Side-chain recognition between a nanobody and a Lysinibacillus ORF6C domain

The target is an ORF6C domain-containing protein from Lysinibacillus, and the sequence shown may be one domain of it. The binder is a 124-residue nanobody. Every structure here is computed, and every verdict on binding rests on a prediction, with nothing measured.

Target sequence: MPVLQQGECRRLRTAIGARIYQLTTIKGAQGPLYKALYSALKERYHVDSYSSIHPKDLQDAIRFVESWKG

Starting design: QVQLVESGGGLVQTGDSLRLSCAASGRTSEILWMGWFRQAPGKERELVAAIFVSLGITYYADFAKGRFTISRDNAKNMLYLRMSSLKPEDTAVYYCAARYLEGRNSLDEKDWYWGQGTQVTVSS

Computed backbone of the complex, before any changes:
Amino acid sequence: MPVLQQGECRRLRTAIGARIYQLTTIKGAQGPLYKALYSALKERYHVDSYSSIHPKDLQDAIRFVESWKG
Amino acid sequence: QVQLVESGGGLVQTGDSLRLSCAASGRTSEILWMGWFRQAPGKERELVAAIFVSLGITYYADFAKGRFTISRDNAKNMLYLRMSSLKPEDTAVYYCAARYLEGRNSLDEKDWYWGQGTQVTVSS
Repeated sequence: MPVLQQGECRRLRTAIGARIYQLTTIKGAQGPLYKALYSALKERYHVDSYSSIHPKDLQDAIRFVESWKG
Repeated sequence: QVQLVESGGGLVQTGDSLRLSCAASGRTSEILWMGWFRQAPGKERELVAAIFVSLGITYYADFAKGRFTISRDNAKNMLYLRMSSLKPEDTAVYYCAARYLEGRNSLDEKDWYWGQGTQVTVSS
């Protein structure tokens, strides 16, 4: 089963970081939000790690992250 | 536009407890964060506690940890701050605040909407 390659993981992590900054600038609150967003990705794509997402789903995952509000 | 009205402030003694309330009305369905800020004379407004509305995730400033509890009643659109073990340095005007995601793509905290504030005074 194909999984995200290194550059694709970086693109998704960048989107995740950008979204968390949009949701809060309170640094102490970012950790729990990161945990929640990574969990939402794993649940959405039925994987144990975001890096196991299928590459054909990368753009959908980025769009999901960009609209995620918890 | 959201309307935020604080209540419950007053004069108390060191060691007392006090519960602040904030009634939210108007545009309440798209609030991302709610929180409490405080401002003492001659100082900048500072965050006390915040709650991420959709997930109930809470954040506390270091001085508030273990003494203050933020909570929200979603059905009544009420935000609370229970303060215990109050100290003279907690004396300030306490503001209820709400933040939406919308607006320009700014990460600046200037996008908070504020209530009028309620005075808390803690005497020795």

Residues are numbered sequentially along each chain, without an antibody numbering scheme. In the starting model, the binder's Leu32 and Trp33, in CDR1, rest on the target's helical Leu23. Trp33 also hydrogen-bonds to that residue's backbone and touches target Thr24 and Ala29. Framework Leu47 meets Ile26 in a target loop.

In CDR2, Phe52 lies against target Leu23, Leu33 and Lys69, and Ser54 hydrogen-bonds to the Lys69 backbone. Leu55 covers target Trp68 and Gly70, Ile57 meets target Pro32, and Tyr59 lies over target Ile26 and Gly28. From CDR3, Arg99 hydrogen-bonds to the backbone of target Gln22 and Leu23, while Leu101 leans on Gln22.

Each round applies swaps to the template, the best design so far, and compares the result with it. All swaps are in the binder.

Round 1. The variant p.Ser54Phe + p.Leu107Phe is predicted to bind much more weakly. In the template, Ser54 hydrogen-bonds to the backbone of target Lys69, and Leu107 only grazes target Thr25. Phenylalanine has no side-chain hydrogen-bonding group, which may matter beside Lys69. However, the variant cannot be placed reliably on the target, and neither swap is tested alone.

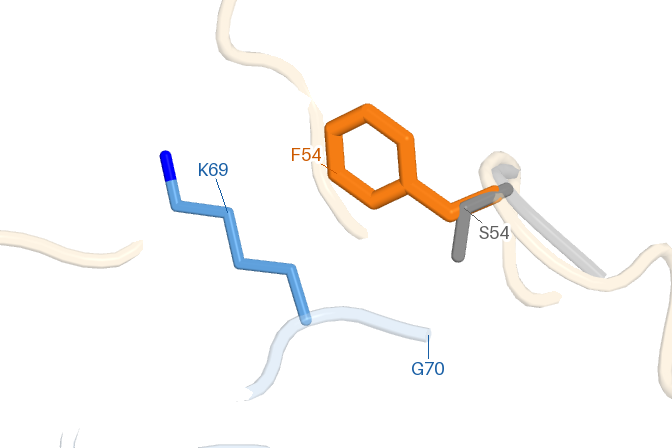
The p.Ser54Phe swap near target Lys69 and Gly70, with the old side chain gray, the new one orange and target residues blue. In every panel, a dashed line is a polar contact in that particular model; the text follows the consensus of the predictions, so the two can differ.

Round 2. With p.Trp33Thr + p.Asn105Leu + p.Glu109Thr, predicted affinity is lower. Threonine keeps none of Trp33's hold on target Leu23, Thr24 and Ala29, while positions 105 and 109 contribute little contact before or after. CDR2 gains contacts with target Thr24 and Gly70, but Phe52 and Ser54 let go of target Lys69. Losing the indole, which combines a broad face with a hydrogen-bond donor, is a plausible cause.

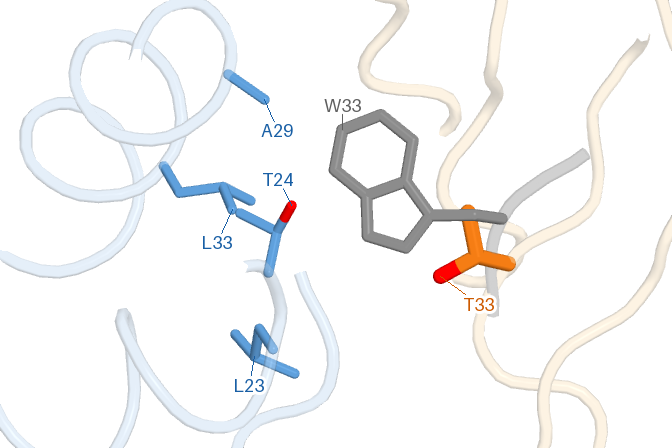
The p.Trp33Thr swap with target Leu23, Thr24, Ala29 and Leu33.

Round 3. The pair p.Ile57Thr + p.Arg99Ile underperforms in silico. Thr57 still meets target Pro32, as isoleucine does. Ile99 cannot reproduce arginine's hydrogen bonds to the backbone of target Gln22 and Leu23, and the binder's Leu101 also leaves Gln22. Loosening CDR3 with nothing gained in return may explain the decline, although the more polar residue at 57 could contribute.

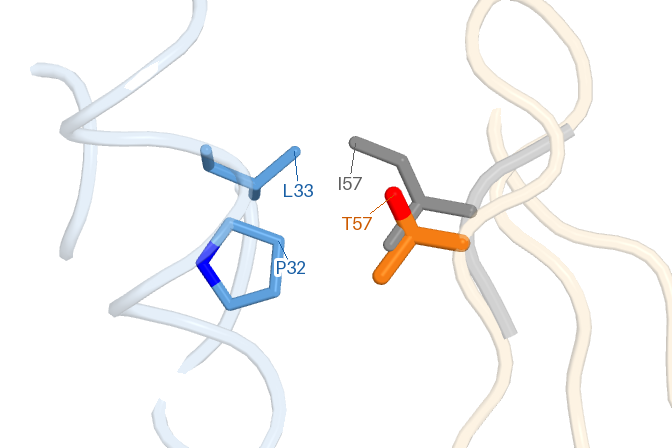
The p.Ile57Thr swap beside target Pro32 and Leu33.

Round 4. Predicted affinity is far lower for p.Ser54Tyr + p.Leu101Arg. The swaps replace the serine bonded to target Lys69 and the leucine resting on target Gln22, and no dependable pose emerges. Arginine at 101 would bring a positive charge near the target's Arg19 and Lys69, so repulsion is one possibility. This round cannot separate that from any effect of the tyrosine.

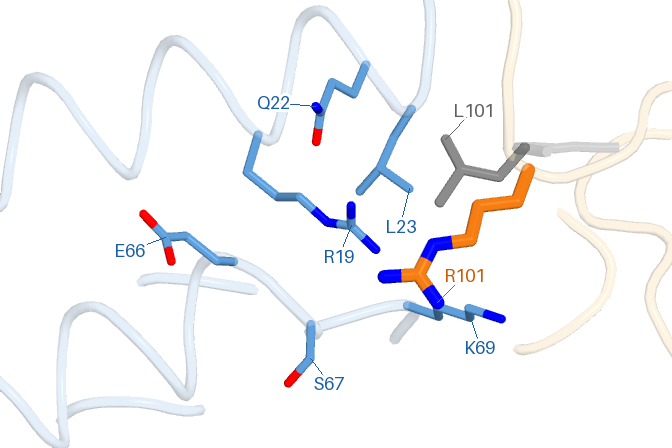
The p.Leu101Arg swap laid onto the earlier design's pose, near target Arg19, Gln22, Leu23 and Lys69.

Round 5. The combination p.Ser54Val + p.Ile57Arg + p.Tyr59His is predicted to bind far more weakly. It alters the CDR2 residues that meet target Lys69, Pro32, Ile26 and Gly28, and the modelled arrangement becomes uncertain. Valine lacks serine's hydroxyl, arginine brings charge to a nonpolar contact, and histidine offers a smaller, more polar ring. Any of these could be responsible.

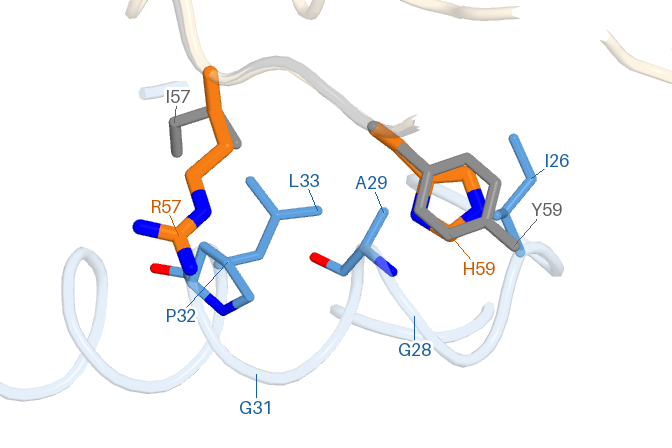
The p.Ile57Arg and p.Tyr59His swaps laid onto the earlier design's pose, near target Ile26, Gly28, Pro32 and Leu33.

Round 6. The variant p.Leu107Glu + p.Glu109Ser outperforms the template in silico. Leu107 only brushes target Thr25, and neither Glu107 nor the old or new residue at 109 keeps a stable contact with the target. The contacts therefore do not explain the gain, which might arise from the conformation of CDR3. Both swaps enter the template.

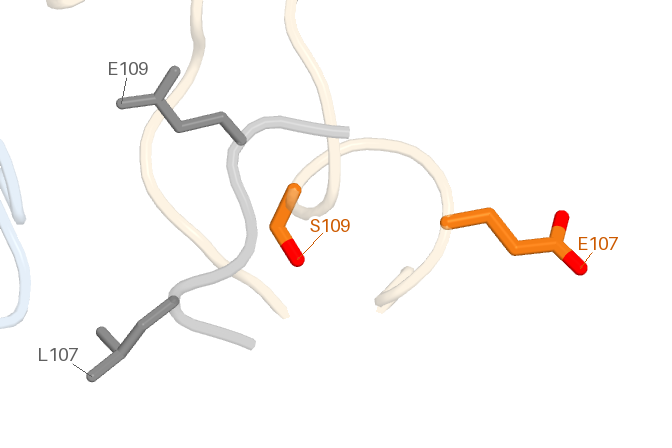
The p.Leu107Glu and p.Glu109Ser swaps, with the old binder laid onto the new pose and no target residue close enough to draw.

Round 7. With p.Leu32Ala + p.Trp33Tyr + p.Leu55Val, the binder is predicted to bind much more weakly. Leu32 and Trp33 normally cover target Leu23, and Leu55 covers target Trp68 and Gly70. Every replacement is smaller, and the variant has no trustworthy pose. Reduced packing on both patches is a reasonable inference, with tyrosine perhaps also unable to reproduce the indole's hydrogen bond.

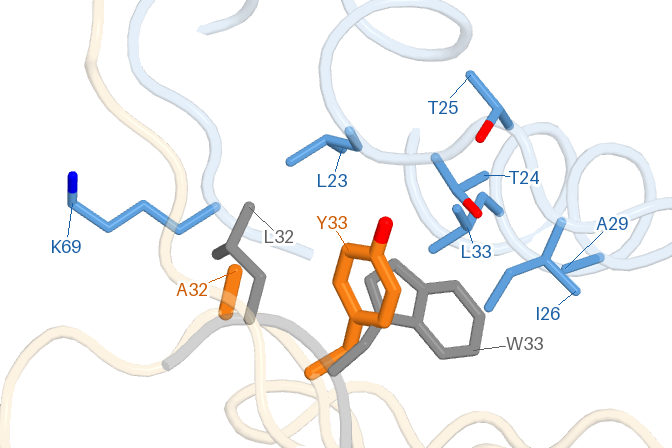
The p.Trp33Tyr and p.Leu32Ala swaps near target Leu23, Thr24, Ile26 and Ala29.

Round 8. Predicted affinity is higher for p.Phe52Tyr + p.Ser54Tyr + p.Leu101Met. Tyr52 gives up phenylalanine's contact with target Leu23, keeps target Leu33 and Lys69, and adds a hydrogen bond to the Lys69 backbone. Where Ser54 bonds to that backbone and touches target Gly70, Tyr54 both hydrogen-bonds to Lys69 and lies against it. Met101 also reaches this lysine, in place of leucine's contact with target Gln22.

Tyrosine suits a lysine because its ring can cover the aliphatic stem while its hydroxyl finds a polar partner. The credit cannot be divided, but Tyr54 also appears in round 4, so the decline there probably depends on its companions. All three swaps are carried forward.

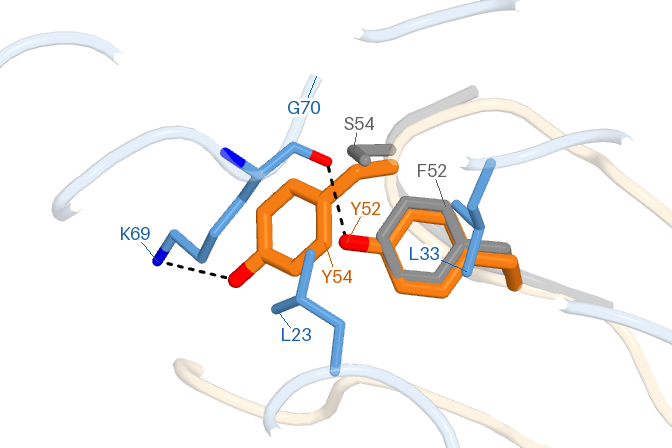
The p.Phe52Tyr and p.Ser54Tyr swaps with target Leu23, Leu33, Lys69 and Gly70.

Round 9. The pair p.Arg99Met + p.Glu102Ser is predicted to bind more tightly. In this template Arg99 no longer makes its starting hydrogen bonds and merely skims target Gln22, Leu23 and Thr25. Met99 has no lasting target contact, nor does either residue at 102, but the binder's Met101 now packs against target Arg19. Unlike in round 3, the arginine has little to lose, and removing its charge may ease the approach to Arg19. The template takes both swaps.

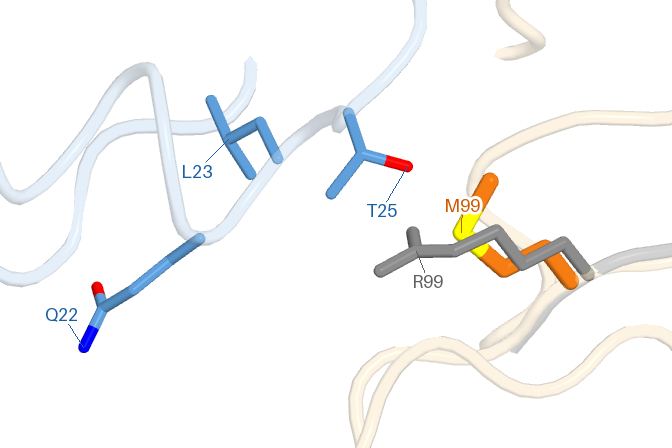
The p.Arg99Met swap near target Gln22, Leu23 and Thr25.

Round 10. The variant p.Tyr52Phe + p.Leu55Ala underperforms by a wide margin in silico. Phe52 regains target Leu23 but loses the hydrogen bond to the Lys69 backbone, and the binder's Tyr54 loses its bond to Lys69 too. Ala55 still touches target Gly70 but falls short of Trp68. A new contact between binder Trp33 and target Leu33 does not compensate. Together, the swaps appear to loosen both the polar and the nonpolar grip on the end of the target chain.

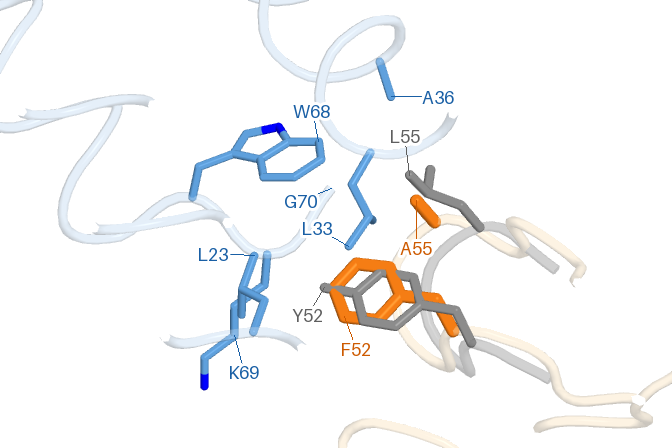
The p.Tyr52Phe and p.Leu55Ala swaps with target Leu23, Leu33, Trp68, Lys69 and Gly70.

Round 11. For p.Tyr59Leu + p.Lys110Leu, predicted affinity is much lower. In the template, Tyr59 spans target Ile26 and Gly28, and CDR3's Lys110 lies against target Tyr21 and Thr25. The variant settles into no reliable pose. Glycine leaves the backbone exposed, and a flat ring may cover it better than a branched leucine, though the swap at 110 could also matter.

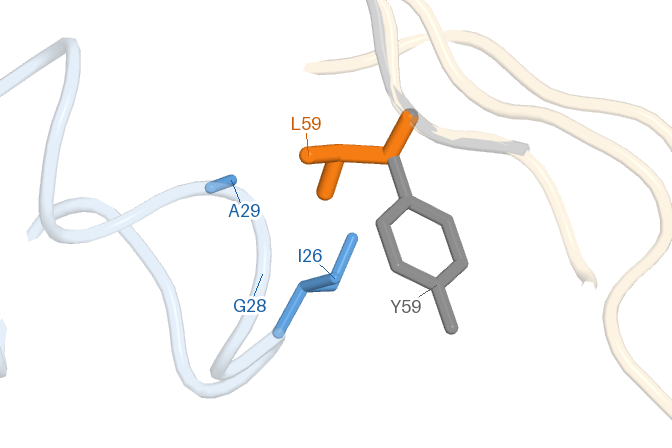
The p.Tyr59Leu swap laid onto the earlier design's pose, near target Ile26, Gly28 and Ala29.

Round 12. The pair p.Leu32Phe + p.Tyr54Trp is predicted to bind more weakly. Phe32 keeps leucine's contact with target Leu23 and extends to target Lys69. Trp54 still lies on Lys69 but lacks tyrosine's hydrogen bond, and the binder's Met101 parts from target Arg19. Extra aromatic surface seems a poor exchange for these interactions.

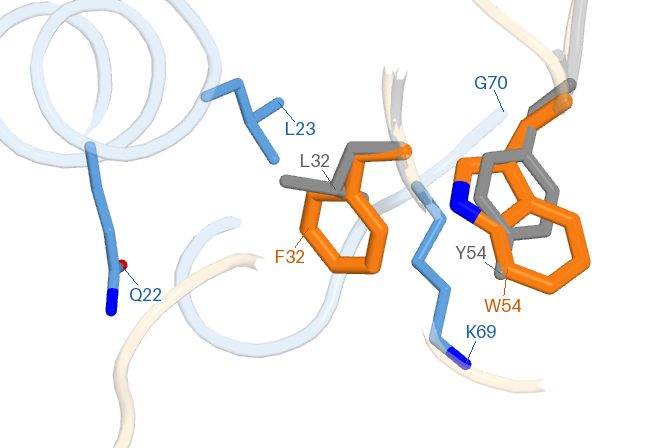
The p.Leu32Phe and p.Tyr54Trp swaps with target Gln22, Leu23, Lys69 and Gly70.

Round 13. With p.Tyr52Trp + p.Tyr59Asp, the design underperforms heavily in silico, and its position on the target is uncertain. Tryptophan may fit poorly where Tyr52 lies between target Leu33 and Lys69, and it has no hydroxyl for the backbone bond. Aspartate replaces the ring over target Ile26 and Gly28 with a short, charged group that would be costly to bury.

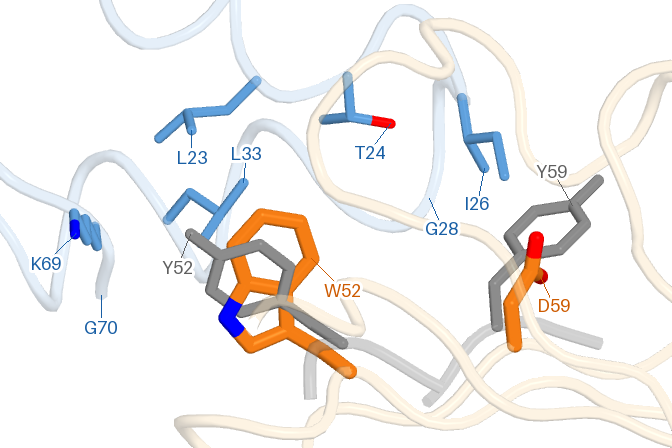
The p.Tyr52Trp and p.Tyr59Asp swaps near target Ile26, Gly28, Leu33 and Lys69.

Round 14. Predicted affinity is far lower with p.Tyr52Phe + p.Tyr59Arg. The first swap removes the hydroxyl available to the backbone of target Lys69, and the second puts a flexible cation in place of the ring on target Ile26 and Gly28. Phe52 supports a defined pose in earlier designs, so the lack of one here points tentatively to Arg59 or to the combination.

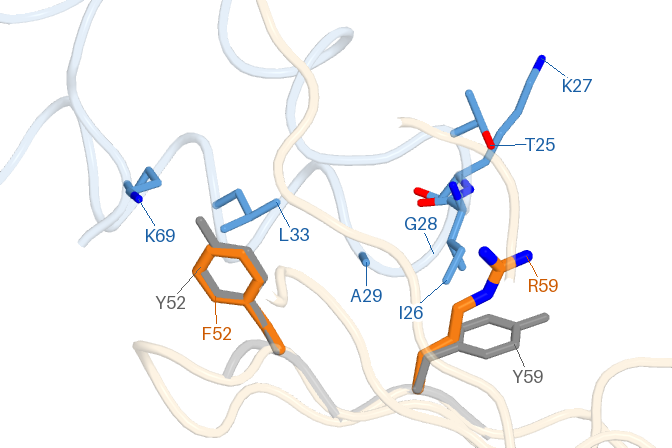
The p.Tyr52Phe and p.Tyr59Arg swaps laid onto the earlier design's pose, near target Ile26, Gly28, Leu33 and Lys69.

Round 15. The variant p.Ala50Asp + p.Tyr59Val is predicted to bind much more weakly. Ala50, in CDR2, sits at the fringe of target Ile26, which Tyr59 covers along with Gly28. The model offers no credible placement for the variant. A carboxylate beside the nonpolar isoleucine and the shorter reach of valine could each disturb this patch.

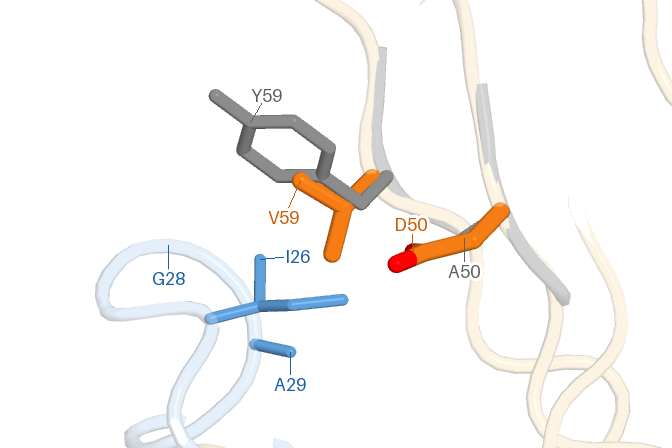
The p.Tyr59Val and p.Ala50Asp swaps laid onto the earlier design's pose, near target Ile26, Gly28 and Ala29.

Round 16. With p.Met101Leu + p.Lys110Arg, predicted affinity is essentially unchanged. Leu101 only brushes target Arg19, Gln22 and Leu23, whereas methionine packs against Arg19 and Leu23. Arg110 does not maintain lysine's contacts with target Tyr21 and Thr25. These CDR3 contacts thus seem to contribute little, at least when the replacements are chemically similar. The template stays as it is.

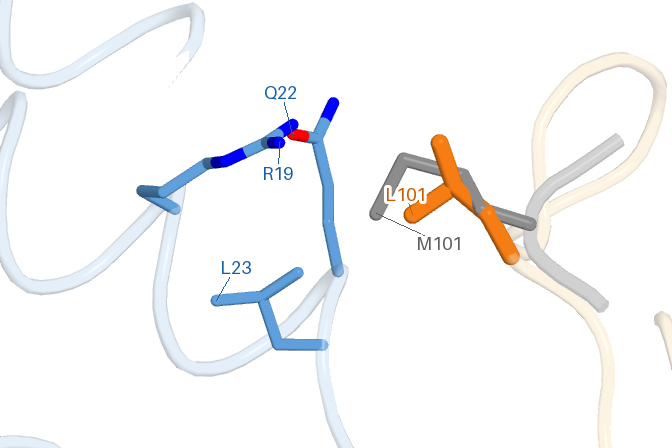
The p.Met101Leu swap with target Arg19, Gln22 and Leu23.

Round 17. The pair p.Leu55Phe + p.Lys110Trp strongly underperforms in silico and yields no dependable pose. Large rings replace the leucine on target Trp68 and Gly70 and the lysine on target Tyr21 and Thr25. Crowding at either site is possible. Smaller residues at 55 also accompany declines in rounds 7 and 10, which suggests that leucine is close to the size this spot accepts.

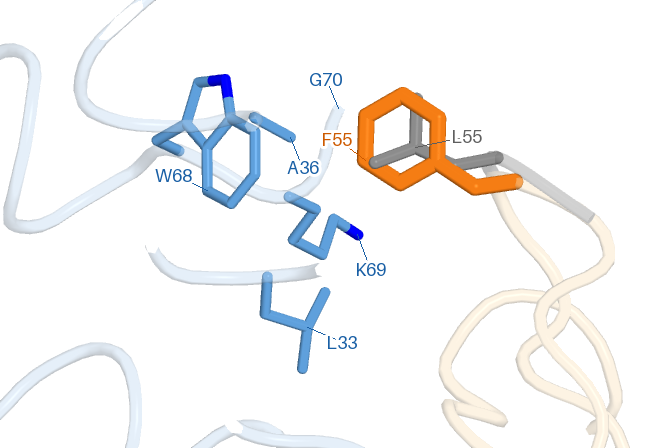
The p.Leu55Phe swap near target Leu33, Ala36, Trp68, Lys69 and Gly70.

Round 18. For p.Trp33Arg + p.Tyr59Val, predicted affinity is much lower. In the template, Trp33 bonds to the backbone of target Leu23 and covers Thr24, Ile26 and Ala29, while Tyr59 meets Ile26 and Gly28. The variant cannot be positioned with confidence. Arginine can donate hydrogen bonds but lacks the indole's nonpolar face, so the swaps together probably strip much of the cover from the Ile26 loop.

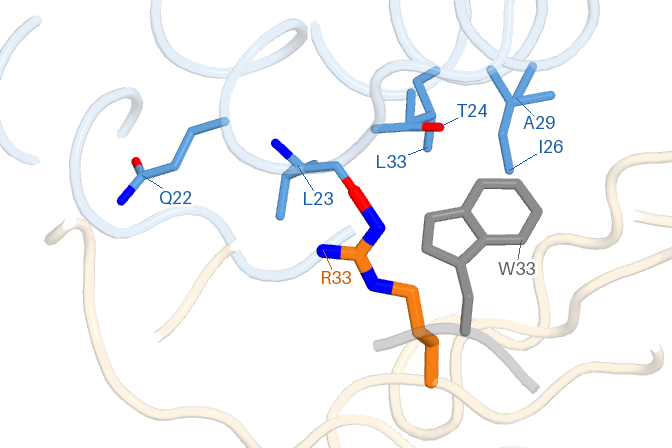
The p.Trp33Arg swap near target Leu23, Thr24, Ile26 and Ala29.

The best design overall is the template from round 9, carrying p.Phe52Tyr + p.Ser54Tyr + p.Arg99Met + p.Leu101Met + p.Glu102Ser + p.Leu107Glu + p.Glu109Ser. It is predicted to bind far more tightly than the starting design, and its interface is modelled with confidence.

Final design: QVQLVESGGGLVQTGDSLRLSCAASGRTSEILWMGWFRQAPGKERELVAAIYVYLGITYYADFAKGRFTISRDNAKNMLYLRMSSLKPEDTAVYYCAAMYMSGRNSEDSKDWYWGQGTQVTVSS

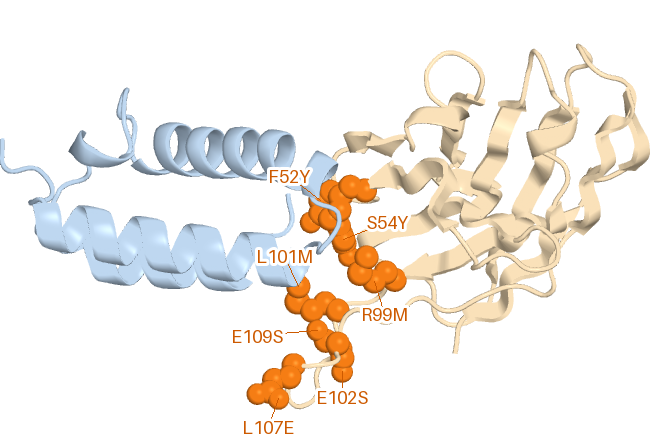
The whole final complex, with the target pale blue, the binder pale orange and side chains that differ from the start as orange spheres.

The predictions favor a binder that covers the target's Leu23 and Ile26 region with nonpolar side chains. Binder Leu32 rests on Leu23, tryptophan at 33 combines packing with a backbone hydrogen bond, and Tyr59 spans Ile26 and Gly28, with Leu47 and Trp112 also meeting Ile26. Around target Lys69, they favor tyrosines at binder positions 52 and 54, each supplying a ring and a hydrogen bond. Nearby, medium aliphatic residues fit: Leu55 on target Trp68 and Gly70, and Ile57 on target Pro32 and Leu33.

CDR3 appears more tolerant, with uncharged residues at 99 and 101 in the best design and methionine or leucine serving similarly at 101. The predictions disfavor replacing Trp33 or Tyr59, resizing Leu55, giving up the tyrosine hydroxyls beside target Lys69, or placing charge against the nonpolar patches. Because every round combines swaps, these preferences are inferred from recurring patterns and are not established for any single residue.